The surface covered by the binder on this NlpC/P60 domain-containing protein from Cardiobacterium was built from helices, strands and loops, with aromatic side chains lying among acidic and basic ones.

The target sequence: MKMDIVCFVGLFGLITGCGSPVRPPLTAEASAQQALIVNAEARAQPPARQALSTLRQMVNRGEIIPGGCWDYLNAGFDRAGIPEARRQMVFSGDAKAGPYADPATFLPGDWLYYVNHSYGDIEHSGVFVDWTDYARSEGLVLSYAGEQRNEPGRYKVYDLSHVYRITRAQ

The starting design, a 71-residue minibinder: PMTPEEFNAYVPSSLFDFAFRLRQVAAKIRHVLAGDPDSPEGREALEYFRANYARIERERDAFKAEAERLQ

This is the structural model for those sequences.
């Protein structure tokens, strides 16, 4: 059973007199994160909105995609109707040497390539949602750890000071 | 099958992404296998390598086949 909102017990109908199973109230932090996700999708350009929504549904369904972080995002973009031909590279630098992207240029739904300083400076990719602390370069990112972790994609805060490439849905 | 226009838009991005995935696989293996390869972390790194390397090879082969088709 998925522990979250889309567990099988959420399908009980109103005819039973109890309706859907009661979900636990969101914490203040979970509510704030949900608001960021909703607001980002509302503000996104139409193709980026489709990608964000598609990936959110994959997260909510608990999907495991073969491969790594890139493969998860690629599956979401493809399903959203955004194959590689509809992805524009809007910034390119080098993971070690830079230059690194200006945080003011990030848009909701941008596919970021960044250095993950909290995990051995290993390169990562994820989809930008919104800033959680702009002054500290901390942003909410939809990311995926890889199929071997047997965990779906998730929303997580990352240090985004070293984003070296951005691909944008068109 | 891709049109030539679609292939030309695809090539630079897919080469970057191929290199990205290879670097990520190598770095993750080094990072976690610096310890014990038989630990849960070491086993995870080996599984990550297998899952990503084989897939990347299949994509490289598909890319090469498509390039040959469009020539």
């Amino acid at each position: 059973m998925k522990m979250d909102i889309v567990c099988f017990v959420g399908l009980f109908g109103l005819i039973t007199g109890c309706g859907s199973p009661v979900r636990p109230p969101l914490t203040a932090e979970a509510s704030a994160q949900q608001a960021l996700i909703v607001n980002a999708e509302a503000r996104a350009q139409p193709p980026a909105r489709q990608a964000l929504s598609t990936l959110r549904q994959m997260v909510n369904r608990g999907e495991i995609i073969p491969g790594g972080c890139w493969d998860y995002l690629n599956a979401g973009f493809d399903r959203a109707g955004i194959p590689e031909a509809r992805r524009q590279m809007v910034f390119s630098g080098d993971a070690k040497a830079g230059p690194y992207a200006d945080p003011a240029t990030f848009l909701p739904g941008d596919w970021l390539y960044y250095v993950n300083h909290s995990y051995g400076d290993i390169e990562h990719s994820g989809v930008f949602v919104d800033w959680t602390d702009y002054a500290r370069s901390e942003g909410l990112v939809l990311s995926y750890a890889g199929e071997q972790r047997n965990e779906p994609g998730r929303y997580k805060v990352y240090d985004l000071s070293h984003v070296y490439r951005i691909t944008r849905a068109q | 099958p891709m049109t030539p226009e679609e292939f030309n838009a695809y090539v630079p991005s897919s080469l970057f992404d191929f290199a990205f995935r290879l670097r990520q696989v190598a770095a993750k293996i080094r990072h976690v296998l610096a310890g014990d390869p038989d630990s849960p972390e070491g086993r995870e790194a080996l599984e990550y390598f297998r899952a990503n390397y084989a897939r990347i090879e299949r994509e490289r082969d598909a890319f090469k086949a498509e390039a040959e088709r469009l020539q």

Binder helix 1 laid Phe16 and Phe20 against the area around target Tyr113, while its Arg21 and Arg23 paired with target Asp71 and Glu123. Helix 2 reached target Glu147, Gln148 and Arg149. All structures and binding effects here were computed, not measured, and may be mistaken.

The first variant combined p.Gln24Tyr in helix 1 with p.Glu44Pro in helix 2, and computed binding fell sharply. Binder Gln24 had hydrogen-bonded to the backbone of target Glu123, and binder Glu44 had formed a salt bridge with target Arg149. The variant could not be placed reliably on the target. Proline may have disrupted the helix, or tyrosine may have been too bulky. The starting design remained the running best.

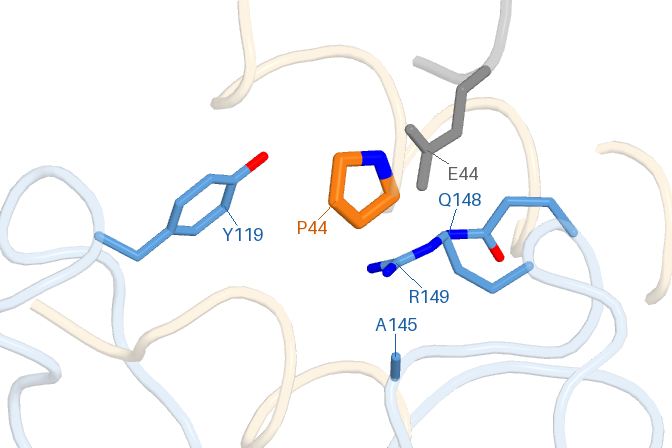
The p.Glu44Pro substitution, overlaid on the earlier pose, with the old side chain gray, the new one orange, and target Tyr119, Ala145, Gln148 and Arg149 blue. Dashes in these pictures mark polar contacts in a single prediction; only those that persist from model to model count as bonds in the text.

Shortening the same helix 2 residue with p.Glu44Asp left predicted binding about level. Aspartate kept the salt bridge to target Arg149 and the contact with target Gln148, to which it added a hydrogen bond. Either acid apparently served, and glutamate was retained.

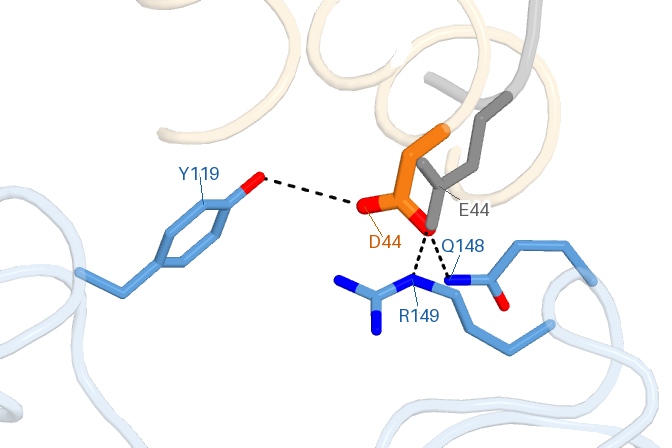
The p.Glu44Asp substitution beside target Tyr119, Gln148 and Arg149.

With p.Pro12Ala and p.Gln24Met, both in helix 1, computed binding went up greatly. Methionine traded glutamine's backbone hydrogen bond for packing against target Glu123 and His124, while binder position 12 had no persistent target contact before or after. Elsewhere, binder Ser14 gained a hydrogen bond to target Glu84, and binder Asn52 let go of target Gly67 and Gly68. A flexible nonpolar chain may have fitted better, and alanine may have steadied the helix, but their contributions were not separated. This variant became the running best.

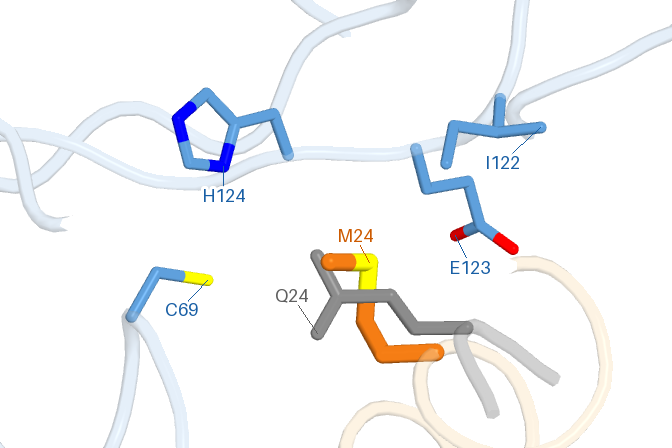
The p.Gln24Met substitution with target Cys69, Ile122, Glu123 and His124.

Next came p.Met24Lys and p.Val32Ile in helix 1, which roughly matched the running best in silico. Lysine lay against target Glu123 and restored the hydrogen bond to its backbone, but lost target His124. Isoleucine gave up valine's glancing contact with target Tyr119. Lysine's long aliphatic stem could plausibly stand in for part of methionine. Neither substitution was kept.

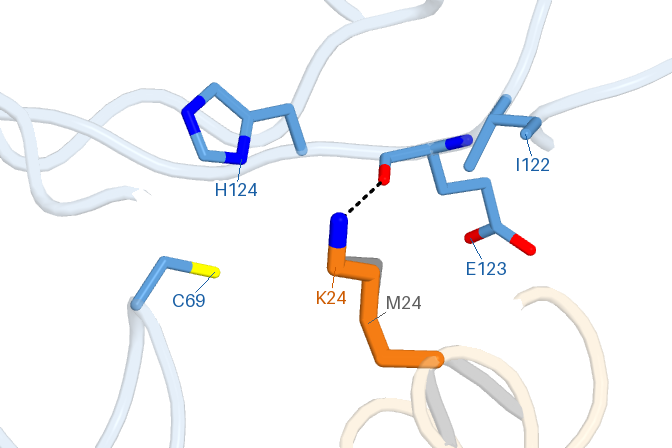
The p.Met24Lys substitution with target Cys69, Ile122, Glu123 and His124.

The helix 2 substitution p.Phe49His gave a better predicted binder. Neither ring engaged the target consistently. The neighbouring binder Tyr48 gained a hydrogen bond to target Glu147, while binder Ala27, His31 and Glu44 lost some packing. The effect may have been indirect, as the contacts did not clearly explain it. His49 joined Ala12 and Met24 in the running best.

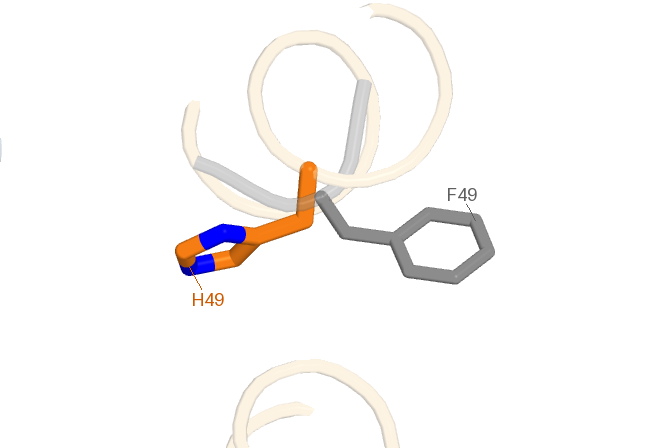
The p.Phe49His substitution, with no target residue near enough to be drawn.

Adding a hydroxyl in helix 1 through p.Phe20Tyr lowered computed binding. The phenylalanine had nestled among target Cys69, Trp70, Tyr113, His124 and Ser125. Tyrosine hydrogen-bonded to that serine but no longer reached the cysteine or histidine, and binder Met24 also lost target His124. The new polar bonds apparently did not repay the disturbed packing, so phenylalanine stayed.

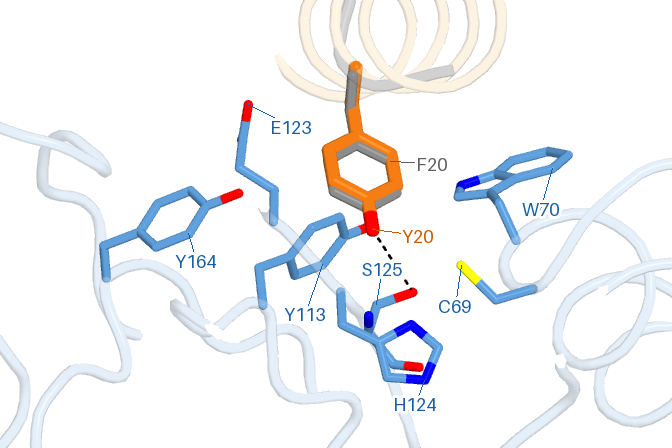
The p.Phe20Tyr substitution among target Cys69, Trp70, Tyr113, His124 and Ser125.

At the same position, p.Phe20Met underperformed the running best in silico. Methionine held on to target Trp70 and Tyr113 but not Cys69, His124 or Ser125. Although binder Asp17 gained a salt bridge to target Arg165, a flexible hydrophobic chain seemed a poor replacement for a broad, flat ring.

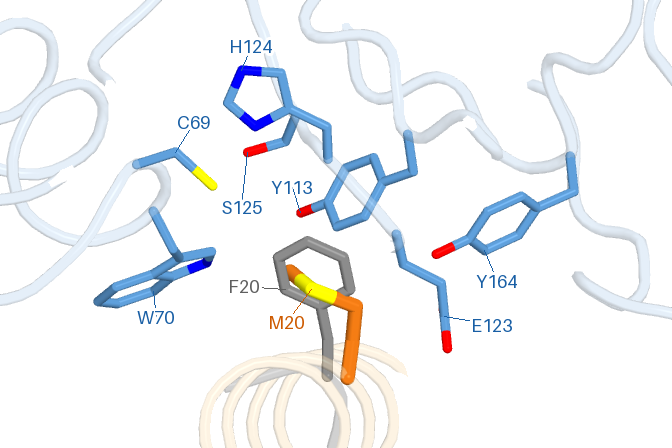
The p.Phe20Met substitution among target Cys69, Trp70, Tyr113, His124 and Ser125.

The variant carrying p.Ser13Glu and p.Phe16Tyr in helix 1 was a poorer predicted binder. Tyrosine rested against target Tyr113 and Arg165 just as phenylalanine had. Serine had only grazed that arginine, and glutamate merely brushed it along with target Arg87 and Met89. These small differences did not account for the decline or show which substitution caused it.

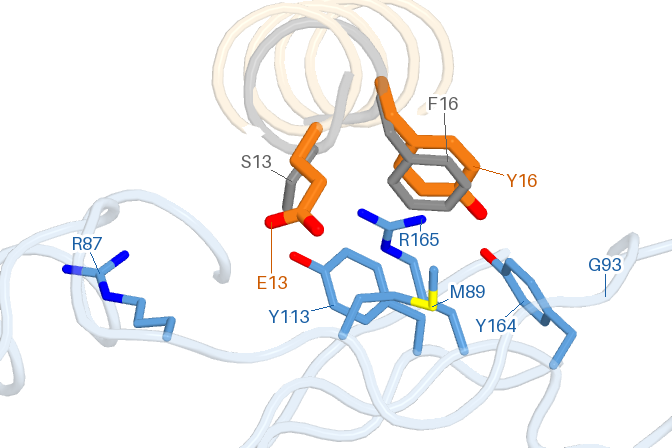
The p.Phe16Tyr and p.Ser13Glu substitutions near target Arg87, Met89, Tyr113 and Arg165.

When p.Phe20Met was paired with p.Arg23Met, a turn further along helix 1, computed binding dropped steeply. No dependable pose emerged, so the new contacts could not be read. Binder Arg23 had formed a salt bridge with target Glu123, which neutral methionine could not supply. Since p.Phe20Met alone had cost less, that charge pair probably mattered, at least once the ring was gone.

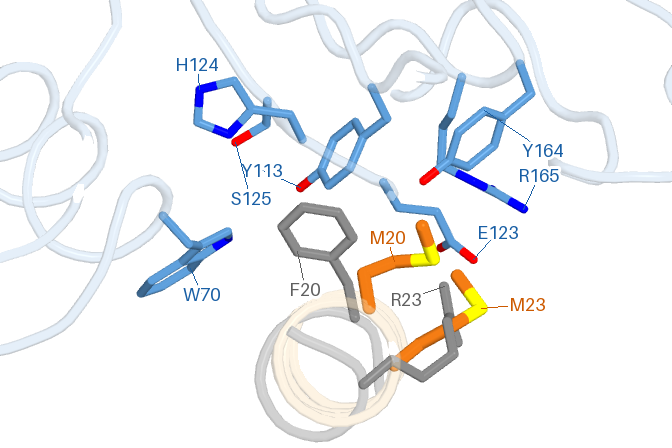
The p.Phe20Met and p.Arg23Met substitutions with target Trp70, Tyr113, Glu123 and His124.

Another helix 1 pair, p.Tyr10Lys and p.Phe20Leu, made a far poorer predicted binder than the running best. Binder Tyr10 had lain against target Glu84 and Ala85, which lysine only skimmed despite its complementary charge to the glutamate. Leucine touched target Tyr113 and Tyr164 but abandoned the ring's other partners. Binder Phe16 also lost target Tyr113, and binder Asp17 lost target Trp70, suggesting a wider shift.

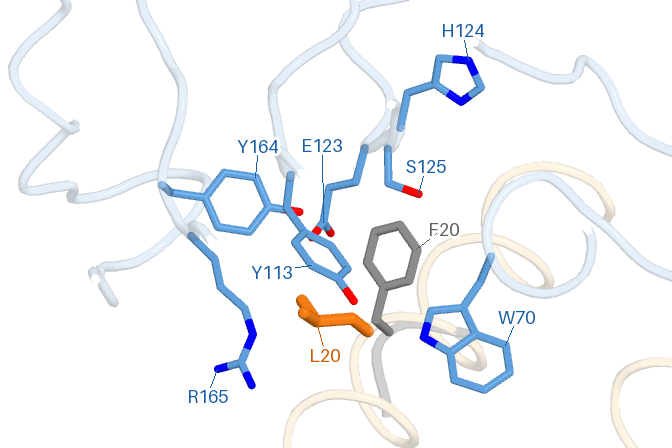
The p.Phe20Leu substitution near target Trp70, Tyr113, Tyr164 and Arg165.

On its own, p.Phe20Leu also underperformed by a wide margin in silico, so the lysine was not needed for a large loss. Leucine retained only target Tyr113. Hydrogen bonds from binder Ser14 to target Glu84 and from binder Asp17 to target Trp70 disappeared as well. The phenyl ring therefore seemed to help seat this whole stretch of helix, and it was kept.

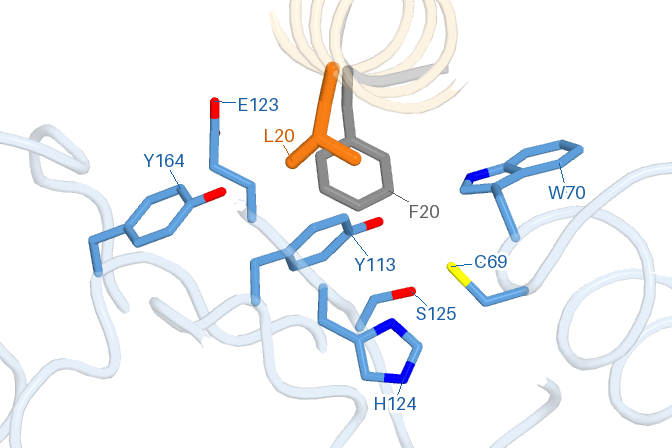
The p.Phe20Leu substitution among target Cys69, Trp70, Tyr113, His124 and Ser125.

Together, p.Ser13Thr and p.Arg21Tyr in helix 1 sent computed binding far down. Threonine, like serine, scarcely met target Arg165. Binder Arg21 had leaned on target Trp70 and formed a salt bridge with target Asp71. Tyrosine hydrogen-bonded to that aspartate and to the backbone of target Gly68, but lacked both the charge and the tryptophan contact. Losing arginine was the likelier cause, though it was not tested alone.

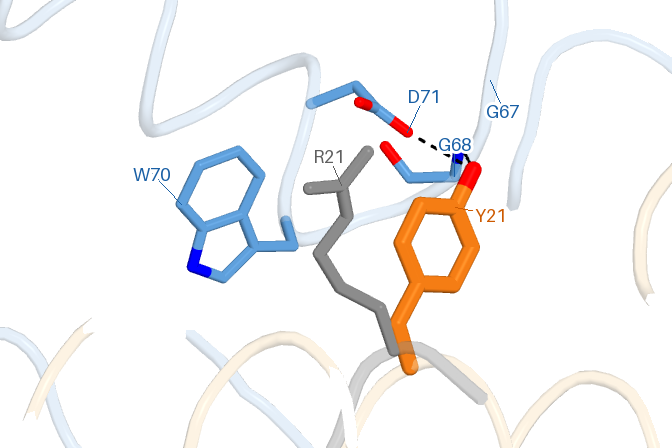
The p.Arg21Tyr substitution beside target Gly67, Gly68, Trp70 and Asp71.

In helix 2, p.Tyr48His made little difference to predicted binding. Tyrosine had touched target Glu147 and Gln148 and hydrogen-bonded to the former, whereas histidine simply rested against the glutamate. The lost interactions seemed to contribute little, and the running best stood.

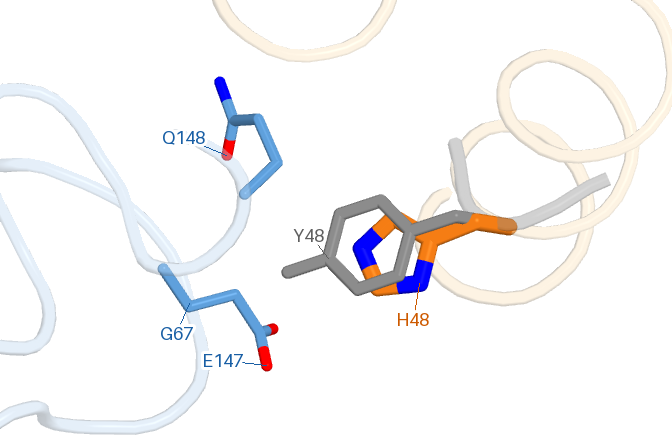
The p.Tyr48His substitution with target Gly67, Glu147 and Gln148.

Combining p.Met2Tyr in the N-terminal loop with p.Phe16Asp in helix 1 yielded a poorer predicted binder. Tyrosine preserved methionine's contact with target Ala85. Aspartate replaced the ring's packing against target Tyr113 and Arg165 with a salt bridge to that arginine, which binder Asp17 also engaged. Charge pairing probably failed to make up for the lost aromatic surface, although the loop substitution could have contributed.

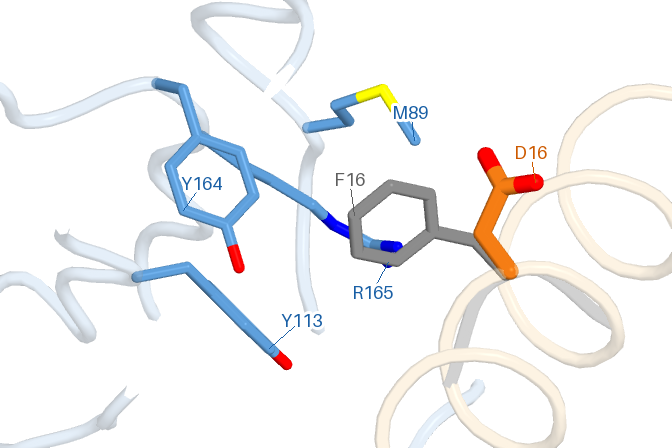
The p.Phe16Asp substitution near target Met89, Tyr113, Tyr164 and Arg165.

Removing a hydroxyl in helix 2 with p.Tyr48Phe left computed binding essentially unchanged. Phenylalanine still lay against target Glu147 and Gln148 without the hydrogen bond, again suggesting that this bond was dispensable. The substitution was not carried forward.

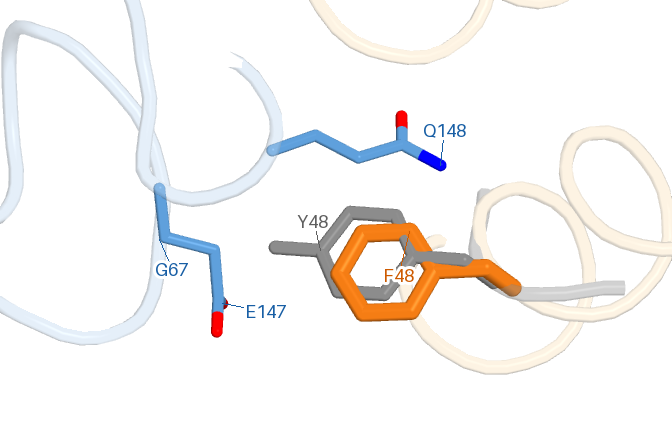
The p.Tyr48Phe substitution with target Gly67, Glu147 and Gln148.

The best design overall carried p.Pro12Ala, p.Gln24Met and p.Phe49His. It was a far better predicted binder than the starting design, with a confidently modelled interface.

Its sequence: PMTPEEFNAYVASSLFDFAFRLRMVAAKIRHVLAGDPDSPEGREALEYHRANYARIERERDAFKAEAERLQ

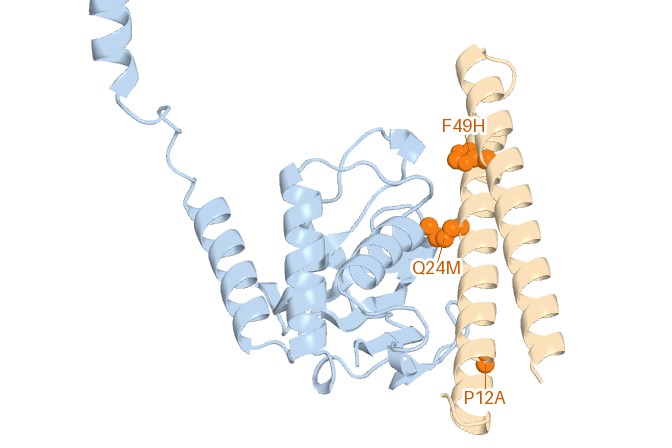
The final complex, with the target pale blue, the binder pale orange, and the side chains from p.Pro12Ala, p.Gln24Met and p.Phe49His as orange spheres.

The predictions favored an interface carried by binder helix 1 and centred on Phe20, whose plain aromatic ring fitted among target Cys69, Trp70, Tyr113, His124 and Ser125. Paired substitutions suggested, less directly, keeping binder Phe16 against target Tyr113 and Arg165, and binder Arg21 and Arg23 opposite target Asp71 and Glu123. Binder position 24 did best with a long, flexible chain, methionine or apparently lysine, in designs that also had alanine at 12. Helix 2 was more tolerant, accepting either acid at 44 and tyrosine, histidine or phenylalanine at 48, while histidine was favored at 49 without a lasting target contact. The modelling argued against tyrosine or aliphatic replacements for binder Phe20 and, more tentatively, against proline within helix 2, neutralizing the interface arginines, or trading aromatic packing for extra polar contacts.